The target is an inositol monophosphatase from Paenibacillus, or possibly one domain of it. The site combines a largely hydrophobic loop, neighbouring helices and a stretch near the N-terminus, and the design is an 82-residue helical minibinder.

Target sequence: MDQNDDYQYWVVQLGQLYYAGGLGRTSQIEDSFSYEFVSNESLAFPFILDVAATHIAESCGGTVLSRHATLREYSVLSDQNSNYIKSEKEFHAEQLHEIIKTLTTTK

Starting binder sequence: SLAFLKRGLDELYDVVVIARIPESALDEAFEEFRKIIEKVSPDSVEKVDELLEEIRESYEDEEKLEELFKKLLEIVKEIVNQ

Computed backbone of the complex, before any changes:
């Protein structure tokens, strides 16, 4: 029996939504400004540090919720969140590229 | 594993360097991160503790903080690659 296969993590809830991360937010150094929220908790940002979840909750007026997972479950959640946020960033970058392409080809 | 360490380090950097949480909250954040290191690589705890104390001592020096977090990242990379 794996006696240490129960890990605590946190999510931030705002109303019926959950904080999922920034759309450039994984590095504040890059100066991205969008917070992403999702209705599906399985896509929420799975905070491993309670202090970090508290900071986000205070900044958006949300609530910190405690959760538990096995190592395998946490890895799945972490990958799902990362892939979702990466996909959202790529979509927004593609939309910007099409806008720039349109602007540079008009005239 | 890797997801814990990477997320823990990114979250620590965010609250210390970007958000500049109050010094009174540093102990709790450091203890939380230290627990991750203890579970994954107990032999690294002493080295990590030394860096966390340097971060506390350098809390008003942004250039030094960036240097210290780079050192912390190198330790995390070593743990992941073993």
């Amino acid at each position: 029996m794996d006696q240490n296969d129960d890990y605590q993590y946190w999510v931030v809830q705002l109303g019926q939504l959950y904080y999922a991360g920034g759309l450039g937010r994984t590095s504040q150094i890059e100066d991205s400004f969008s917070y992403e929220f999702v209705s599906n908790e399985s896509l929420a940002f799975p905070f491993i540090l309670d202090v970090a979840a508290t900071h986000i909750a205070e900044s958006c007026g949300g609530t910190v919720l405690s959760r538990h997972a096995t190592l395998r479950e946490y890895s799945v959640l972490s990958d799902q969140n990362s892939n979702y946020i990466k996909s959202e960033k790529e979509f927004h970058a593609e939309q910007l590229h099409e806008i720039i392409k349109t602007l540079t080809t008009t005239k | 594993s890797l997801a814990f360490l990477k997320r823990g380090l990114d979250e620590l950097y965010d609250v210390v360097v970007i958000a500049r949480i109050p010094e009174s909250a540093l102990d709790e954040a450091f203890e939380e991160f230290r627990k991750i290191i203890e579970k994954v690589s107990p032999d690294s705890v002493e080295k990590v503790d030394e860096l966390l104390e340097e971060i506390r001592e350098s809390y008003e020096d942004e250039e030094k903080l960036e240097e210290l977090f780079k050192k912390l990242l190198e330790i995390v990379k070593e743990i992941v690659n073993q």

All structures and outcomes here are computed, not measured in an assay. At the start, binder helices 1 and 2 lie against the target loop running from Phe45 to Leu49.

## Round 1: position 39

Does p.Lys39Arg hurt predicted binding? No, it helps greatly, and this becomes the best design so far.

On binder helix 2, lysine only grazes target Tyr7. Arginine rests against that residue and hydrogen bonds to the backbone of target Asn4 and Asp6. Its branched tip may suit this loop, but contacts also change elsewhere, with binder Leu12 meeting target Leu49, so the gain need not be local.

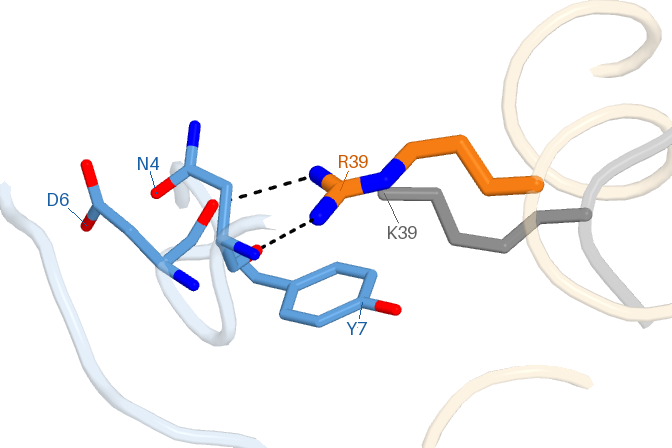
The p.Lys39Arg substitution, old side chain in gray and new in orange, with target Asn4, Asp6 and Tyr7 in blue. The close-ups each come from a single predicted structure, whose polar contacts are dashed; the description keeps to bonds found in a majority of the models.

## Round 2: position 8

Is p.Gly8Ala positive, negative or null for predicted affinity? Strongly negative, most likely, so glycine stays.

At this helix 1 position, both residues only brush target Ile48 and Leu49. Yet the binder shifts, and its Glu11 loses contact with target Ala52. Even a methyl group may keep the helix from settling against the loop.

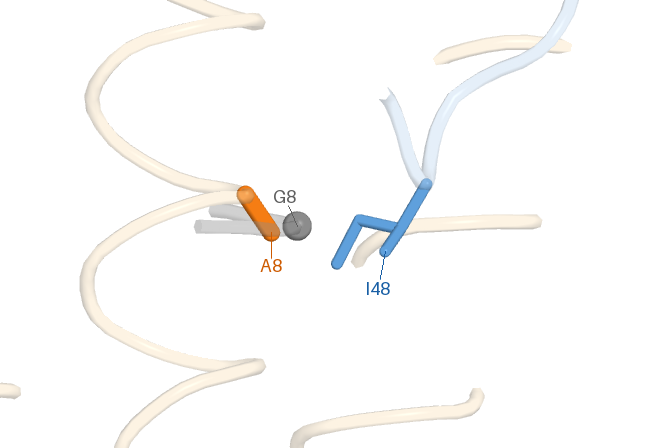
The p.Gly8Ala substitution beside target Ile48.

## Round 3: position 62

Does p.Glu62Arg gain or lose affinity compared with the best design so far? Neither: predicted affinity is about the same, and the substitution is not kept.

Position 62 lies on binder helix 4, where neither side chain makes lasting contact with the target, which probably explains why reversing the charge matters little.

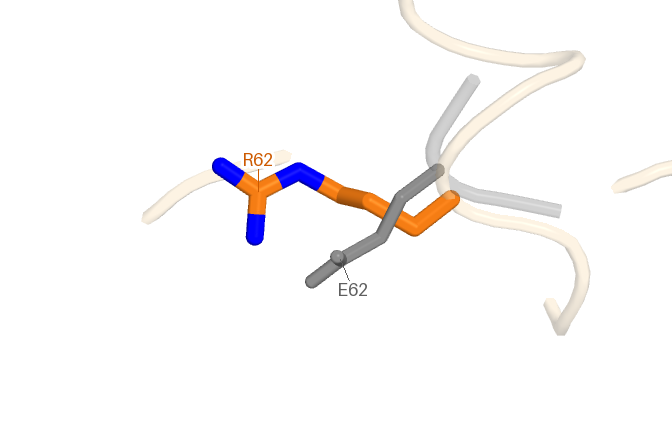
The p.Glu62Arg substitution, with no target residue near enough to draw.

## Round 4: positions 4 and 36

Would p.Phe4Pro with p.Ile36Val harm binding? No, the pair is predicted to help, and both are carried forward.

Near the start of binder helix 1, proline touches the same target residues as phenylalanine: Tyr7, Ile48, Leu71 and Tyr74. On helix 2, the shorter valine loosens contact with target Ile48, while binder Ala3 newly meets target Tyr74. Proline often fits a helix's first turn, but neither substitution can take the credit alone.

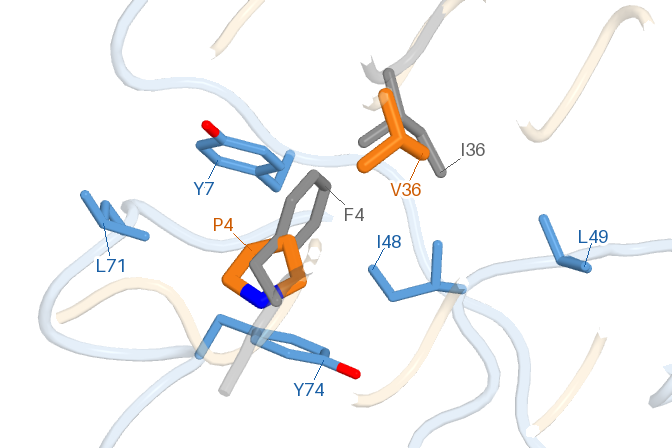
The p.Phe4Pro and p.Ile36Val substitutions among target Tyr7, Ile48, Leu49, Leu71 and Tyr74.

## Round 5: position 8

How does p.Gly8Tyr rate for affinity? The prediction is strongly negative, and it is set aside.

Tyrosine presses on target Ile48 and Leu49, which glycine hardly reaches. The binder moves, however, and its Pro4 loses target Tyr7 and Ile48. The ring seems to gain its contacts by displacing helix 1.

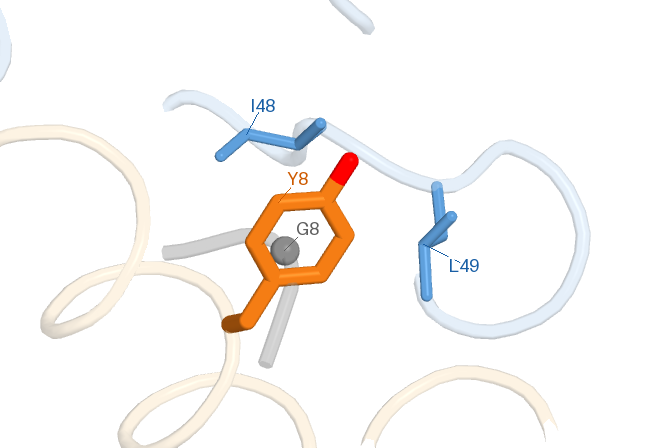
The p.Gly8Tyr substitution beside target Ile48 and Leu49.

## Round 6: position 4

Is affinity gained or lost with p.Pro4Ile? Neither: modelled affinity is roughly conserved, and proline stays.

Isoleucine covers the same patch of target Tyr7, Ile48, Leu71 and Tyr74. This suggests that the patch accepts different nonpolar shapes and has no special need for proline's ring.

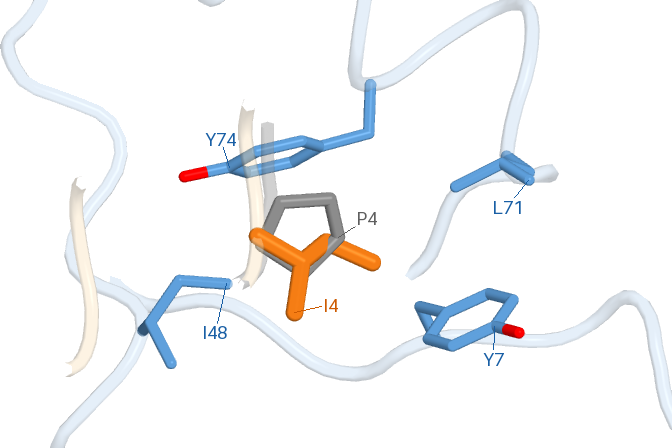
The p.Pro4Ile substitution among target Tyr7, Ile48, Leu71 and Tyr74.

## Round 7: position 39

Does the reversal p.Arg39Lys hurt predicted binding? No, it is essentially neutral, and arginine is retained.

In the best design so far, arginine hydrogen bonds to the backbone of target Gln3 and Asp6 and touches Asn4 and Tyr7. Lysine keeps the Asp6 bond and the Tyr7 packing, more than it manages in the starting design. The advantage seen in round 1 therefore appears to depend on the surrounding design.

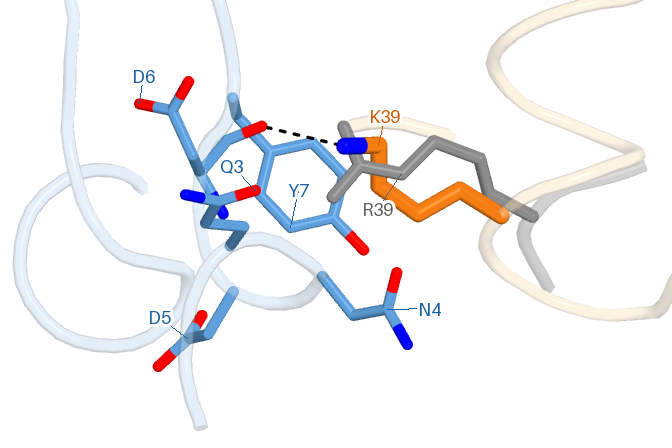
The p.Arg39Lys substitution beside target Gln3 through Tyr7.

## Round 8: position 11

Is p.Glu11Ile positive, negative or null for computed affinity? Strongly negative, so it is dropped.

On binder helix 1, Glu11 lies against target Phe45, Phe47, Ile48, Leu49 and Ala52, and hydrogen bonds to the backbone of Ile48 and Leu49. With isoleucine, the binder cannot be placed reliably. A hydrocarbon side chain cannot make those bonds, a likely cause of the loss.

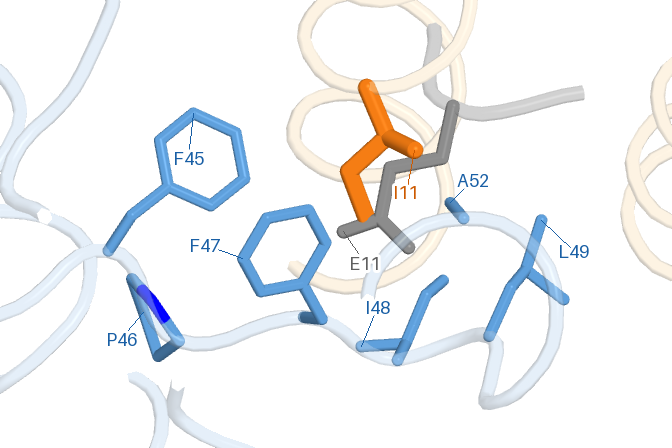
The p.Glu11Ile substitution with target Phe45 through Leu49 and Ala52.

## Round 9: position 8

Does the p.Gly8Leu variant gain or lose affinity? It is predicted to lose a great deal, and glycine remains.

Like tyrosine, leucine adds packing against target Ile48 and Leu49, while the binder shifts and its Pro4 leaves target Tyr7 and Ile48. Small, aromatic and aliphatic replacements all fare badly, suggesting that the helix needs a close approach here.

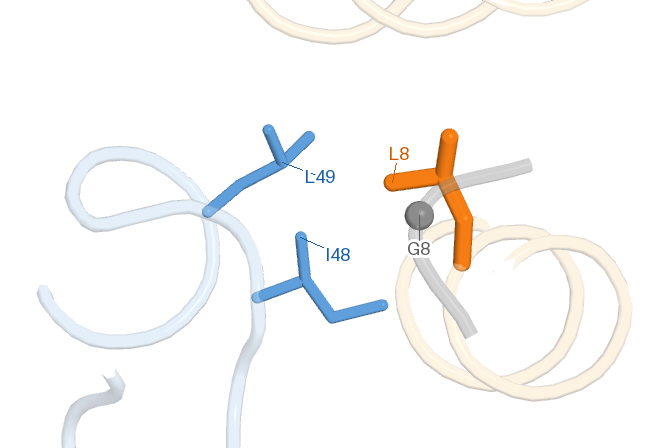
The p.Gly8Leu substitution beside target Ile48 and Leu49.

## Round 10: positions 12 and 29

Would p.Leu12Asn with p.Ala29Ser hurt binding? Yes, predicted binding suffers badly, and neither is kept.

Beforehand, Leu12 on binder helix 1 touches target Leu49, and Ala29 on helix 2 touches target Val51. The variant has no dependable placement. Polar groups probably suit these hydrophobic partners poorly, though either substitution could be responsible.

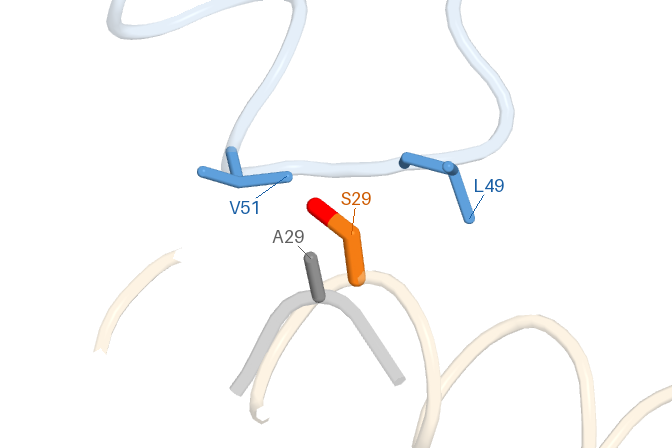
The p.Ala29Ser substitution near target Leu49 and Val51, with the variant overlaid on the earlier design's pose.

## Round 11: positions 4 and 32

How do p.Pro4Leu and p.Glu32Val rate together? Strongly negative for expected affinity, so both are discarded.

Leucine keeps proline's partners except target Ile48. On binder helix 2, Glu32 hydrogen bonds to the backbone of target Asp50 and Val51, whereas valine only touches Leu49. Losing those bonds may outweigh relief from the like charge of Asp50, but the two substitutions are not tested separately.

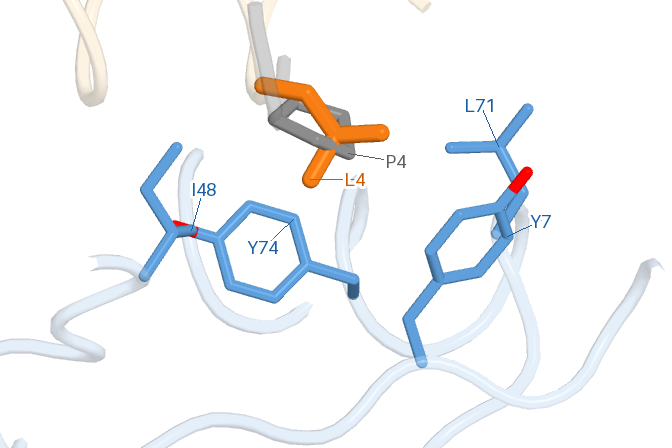
The p.Pro4Leu substitution among target Tyr7, Ile48, Leu71 and Tyr74.

## Round 12: positions 7 and 11

Does combining p.Arg7His and p.Glu11Asn raise or lower affinity? Predicted affinity falls sharply, and the best design so far stands.

Arg7 on binder helix 1 hydrogen bonds to target Ser78, Asn81 and Ser82. Histidine instead lies against target Phe45, Pro46, Ile48 and Tyr74. Asparagine keeps glutamate's backbone bonds but packs less widely, and the binder shifts. Shorter reach at either position could explain the loss.

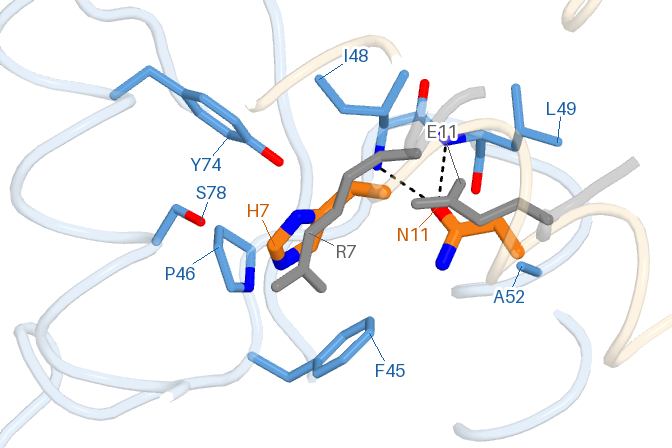
The p.Arg7His and p.Glu11Asn substitutions with target Phe45, Pro46, Ile48, Leu49, Ala52, Tyr74 and Ser78.

## Round 13: positions 14 and 39

Is binding harmed by p.Asp14Ile with p.Arg39Met? Yes, severely in the prediction, and the pair is left behind.

Asp14 on binder helix 1 touches target Ile29, while binder Arg39 bonds to the target's N-terminal backbone. After the change, the binder's position is uncertain. Methionine lacks the donor groups that arginine and lysine share, a plausible cause, although position 14 may contribute.

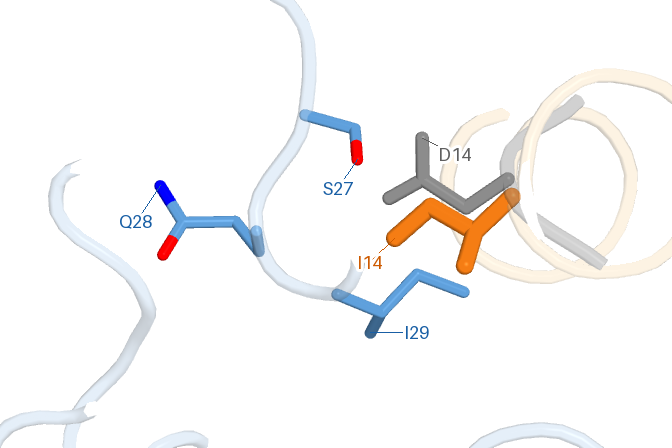
The p.Asp14Ile substitution near target Ser27, Gln28 and Ile29, with the variant overlaid on the earlier design's pose.

## Round 14: positions 7 and 40

Is p.Arg7Ser with p.Val40Trp positive, negative or null for predicted affinity? Negative, most likely, and neither goes forward.

Serine trades arginine's bonds to target Ser78, Asn81 and Ser82 for bonding to Tyr74. Binder Val40 only skims target Tyr7, whereas tryptophan hydrogen bonds to it and reaches target Leu71. These additions may fail to repay the loss of arginine, though the effects cannot be separated.

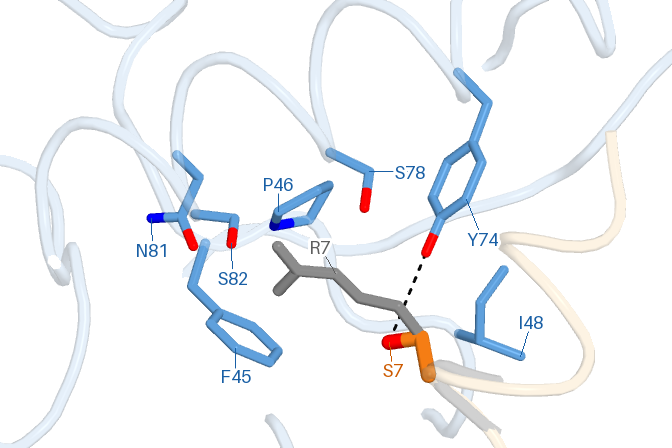
The p.Arg7Ser substitution with target residues including Tyr74, Ser78, Asn81 and Ser82.

## Round 15: position 18

Does p.Ile18Val gain or lose affinity? Neither: computed affinity holds about steady, and isoleucine stays.

On binder helix 1, isoleucine grazes target Thr26, Ser27 and Glu30, and valine makes no persistent contact. This edge of the interface seems to contribute little.

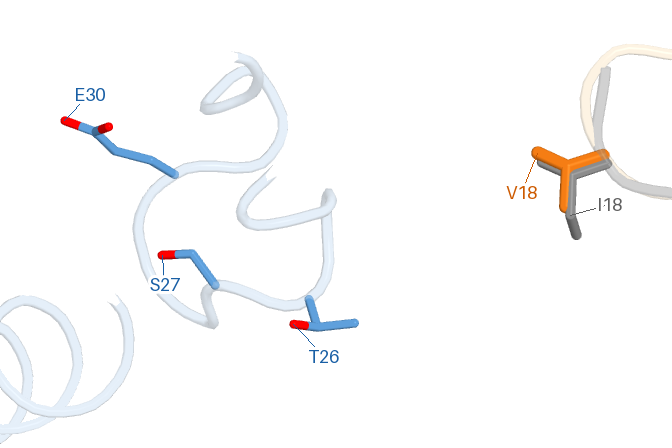
The p.Ile18Val substitution near target Thr26, Ser27 and Glu30.

## Round 16: position 11

Would p.Glu11Arg hurt binding? Yes, predicted binding suffers greatly, so glutamate is kept.

As with isoleucine, no reliable arrangement emerges. Glutamate can accept hydrogen bonds from the backbone of target Ile48 and Leu49, whereas arginine is a longer, positively charged donor that probably cannot fill that role.

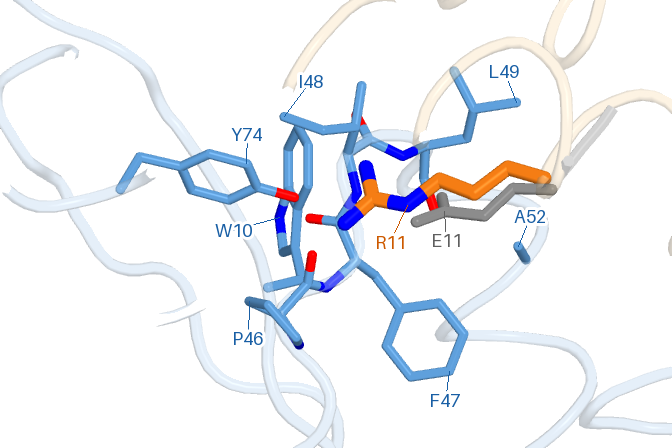
The p.Glu11Arg substitution near target residues including Ile48, Leu49 and Ala52, with the variant overlaid on the earlier design's pose.

## The design and its target

The best design overall comes from round 4 and carries p.Phe4Pro, p.Ile36Val and p.Lys39Arg. It is predicted to be far better than the start, with a confidently modelled interface.

Final binder sequence: SLAPLKRGLDELYDVVVIARIPESALDEAFEEFRKVIERVSPDSVEKVDELLEEIRESYEDEEKLEELFKKLLEIVKEIVNQ

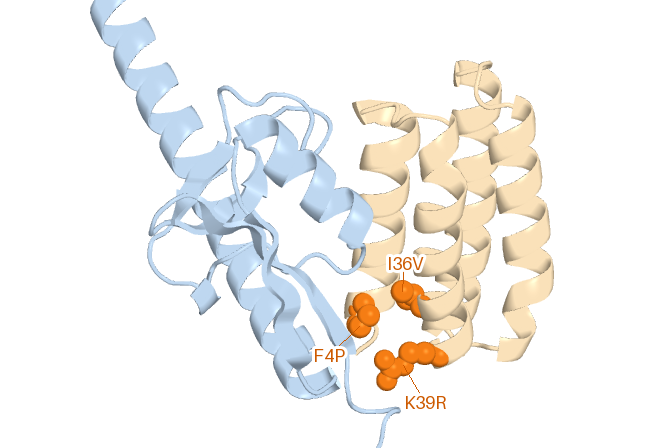
The final complex, with the target in pale blue, the binder in pale orange and side chains that differ from the start as orange spheres.

The predictions favor a binder that sits close to target Ile48 and Leu49 and bonds to the nearby backbone. On binder helix 1, that means glycine at 8, glutamate at 11 and a nonpolar residue such as proline or isoleucine at 4. On helix 2, position 39 suits a long hydrogen bond donor: arginine or, in the final design, lysine.

Paired substitutions give more tentative support for keeping binder Arg7 and Glu32 for their hydrogen bonds, and Leu12 and Ala29 for nonpolar packing. Binder positions 18 and 62 tolerate the changes tried. Above all, the predictions argue against adding a side chain at position 8 or trading the backbone-bonding glutamate at 11 for a hydrophobic or positive residue.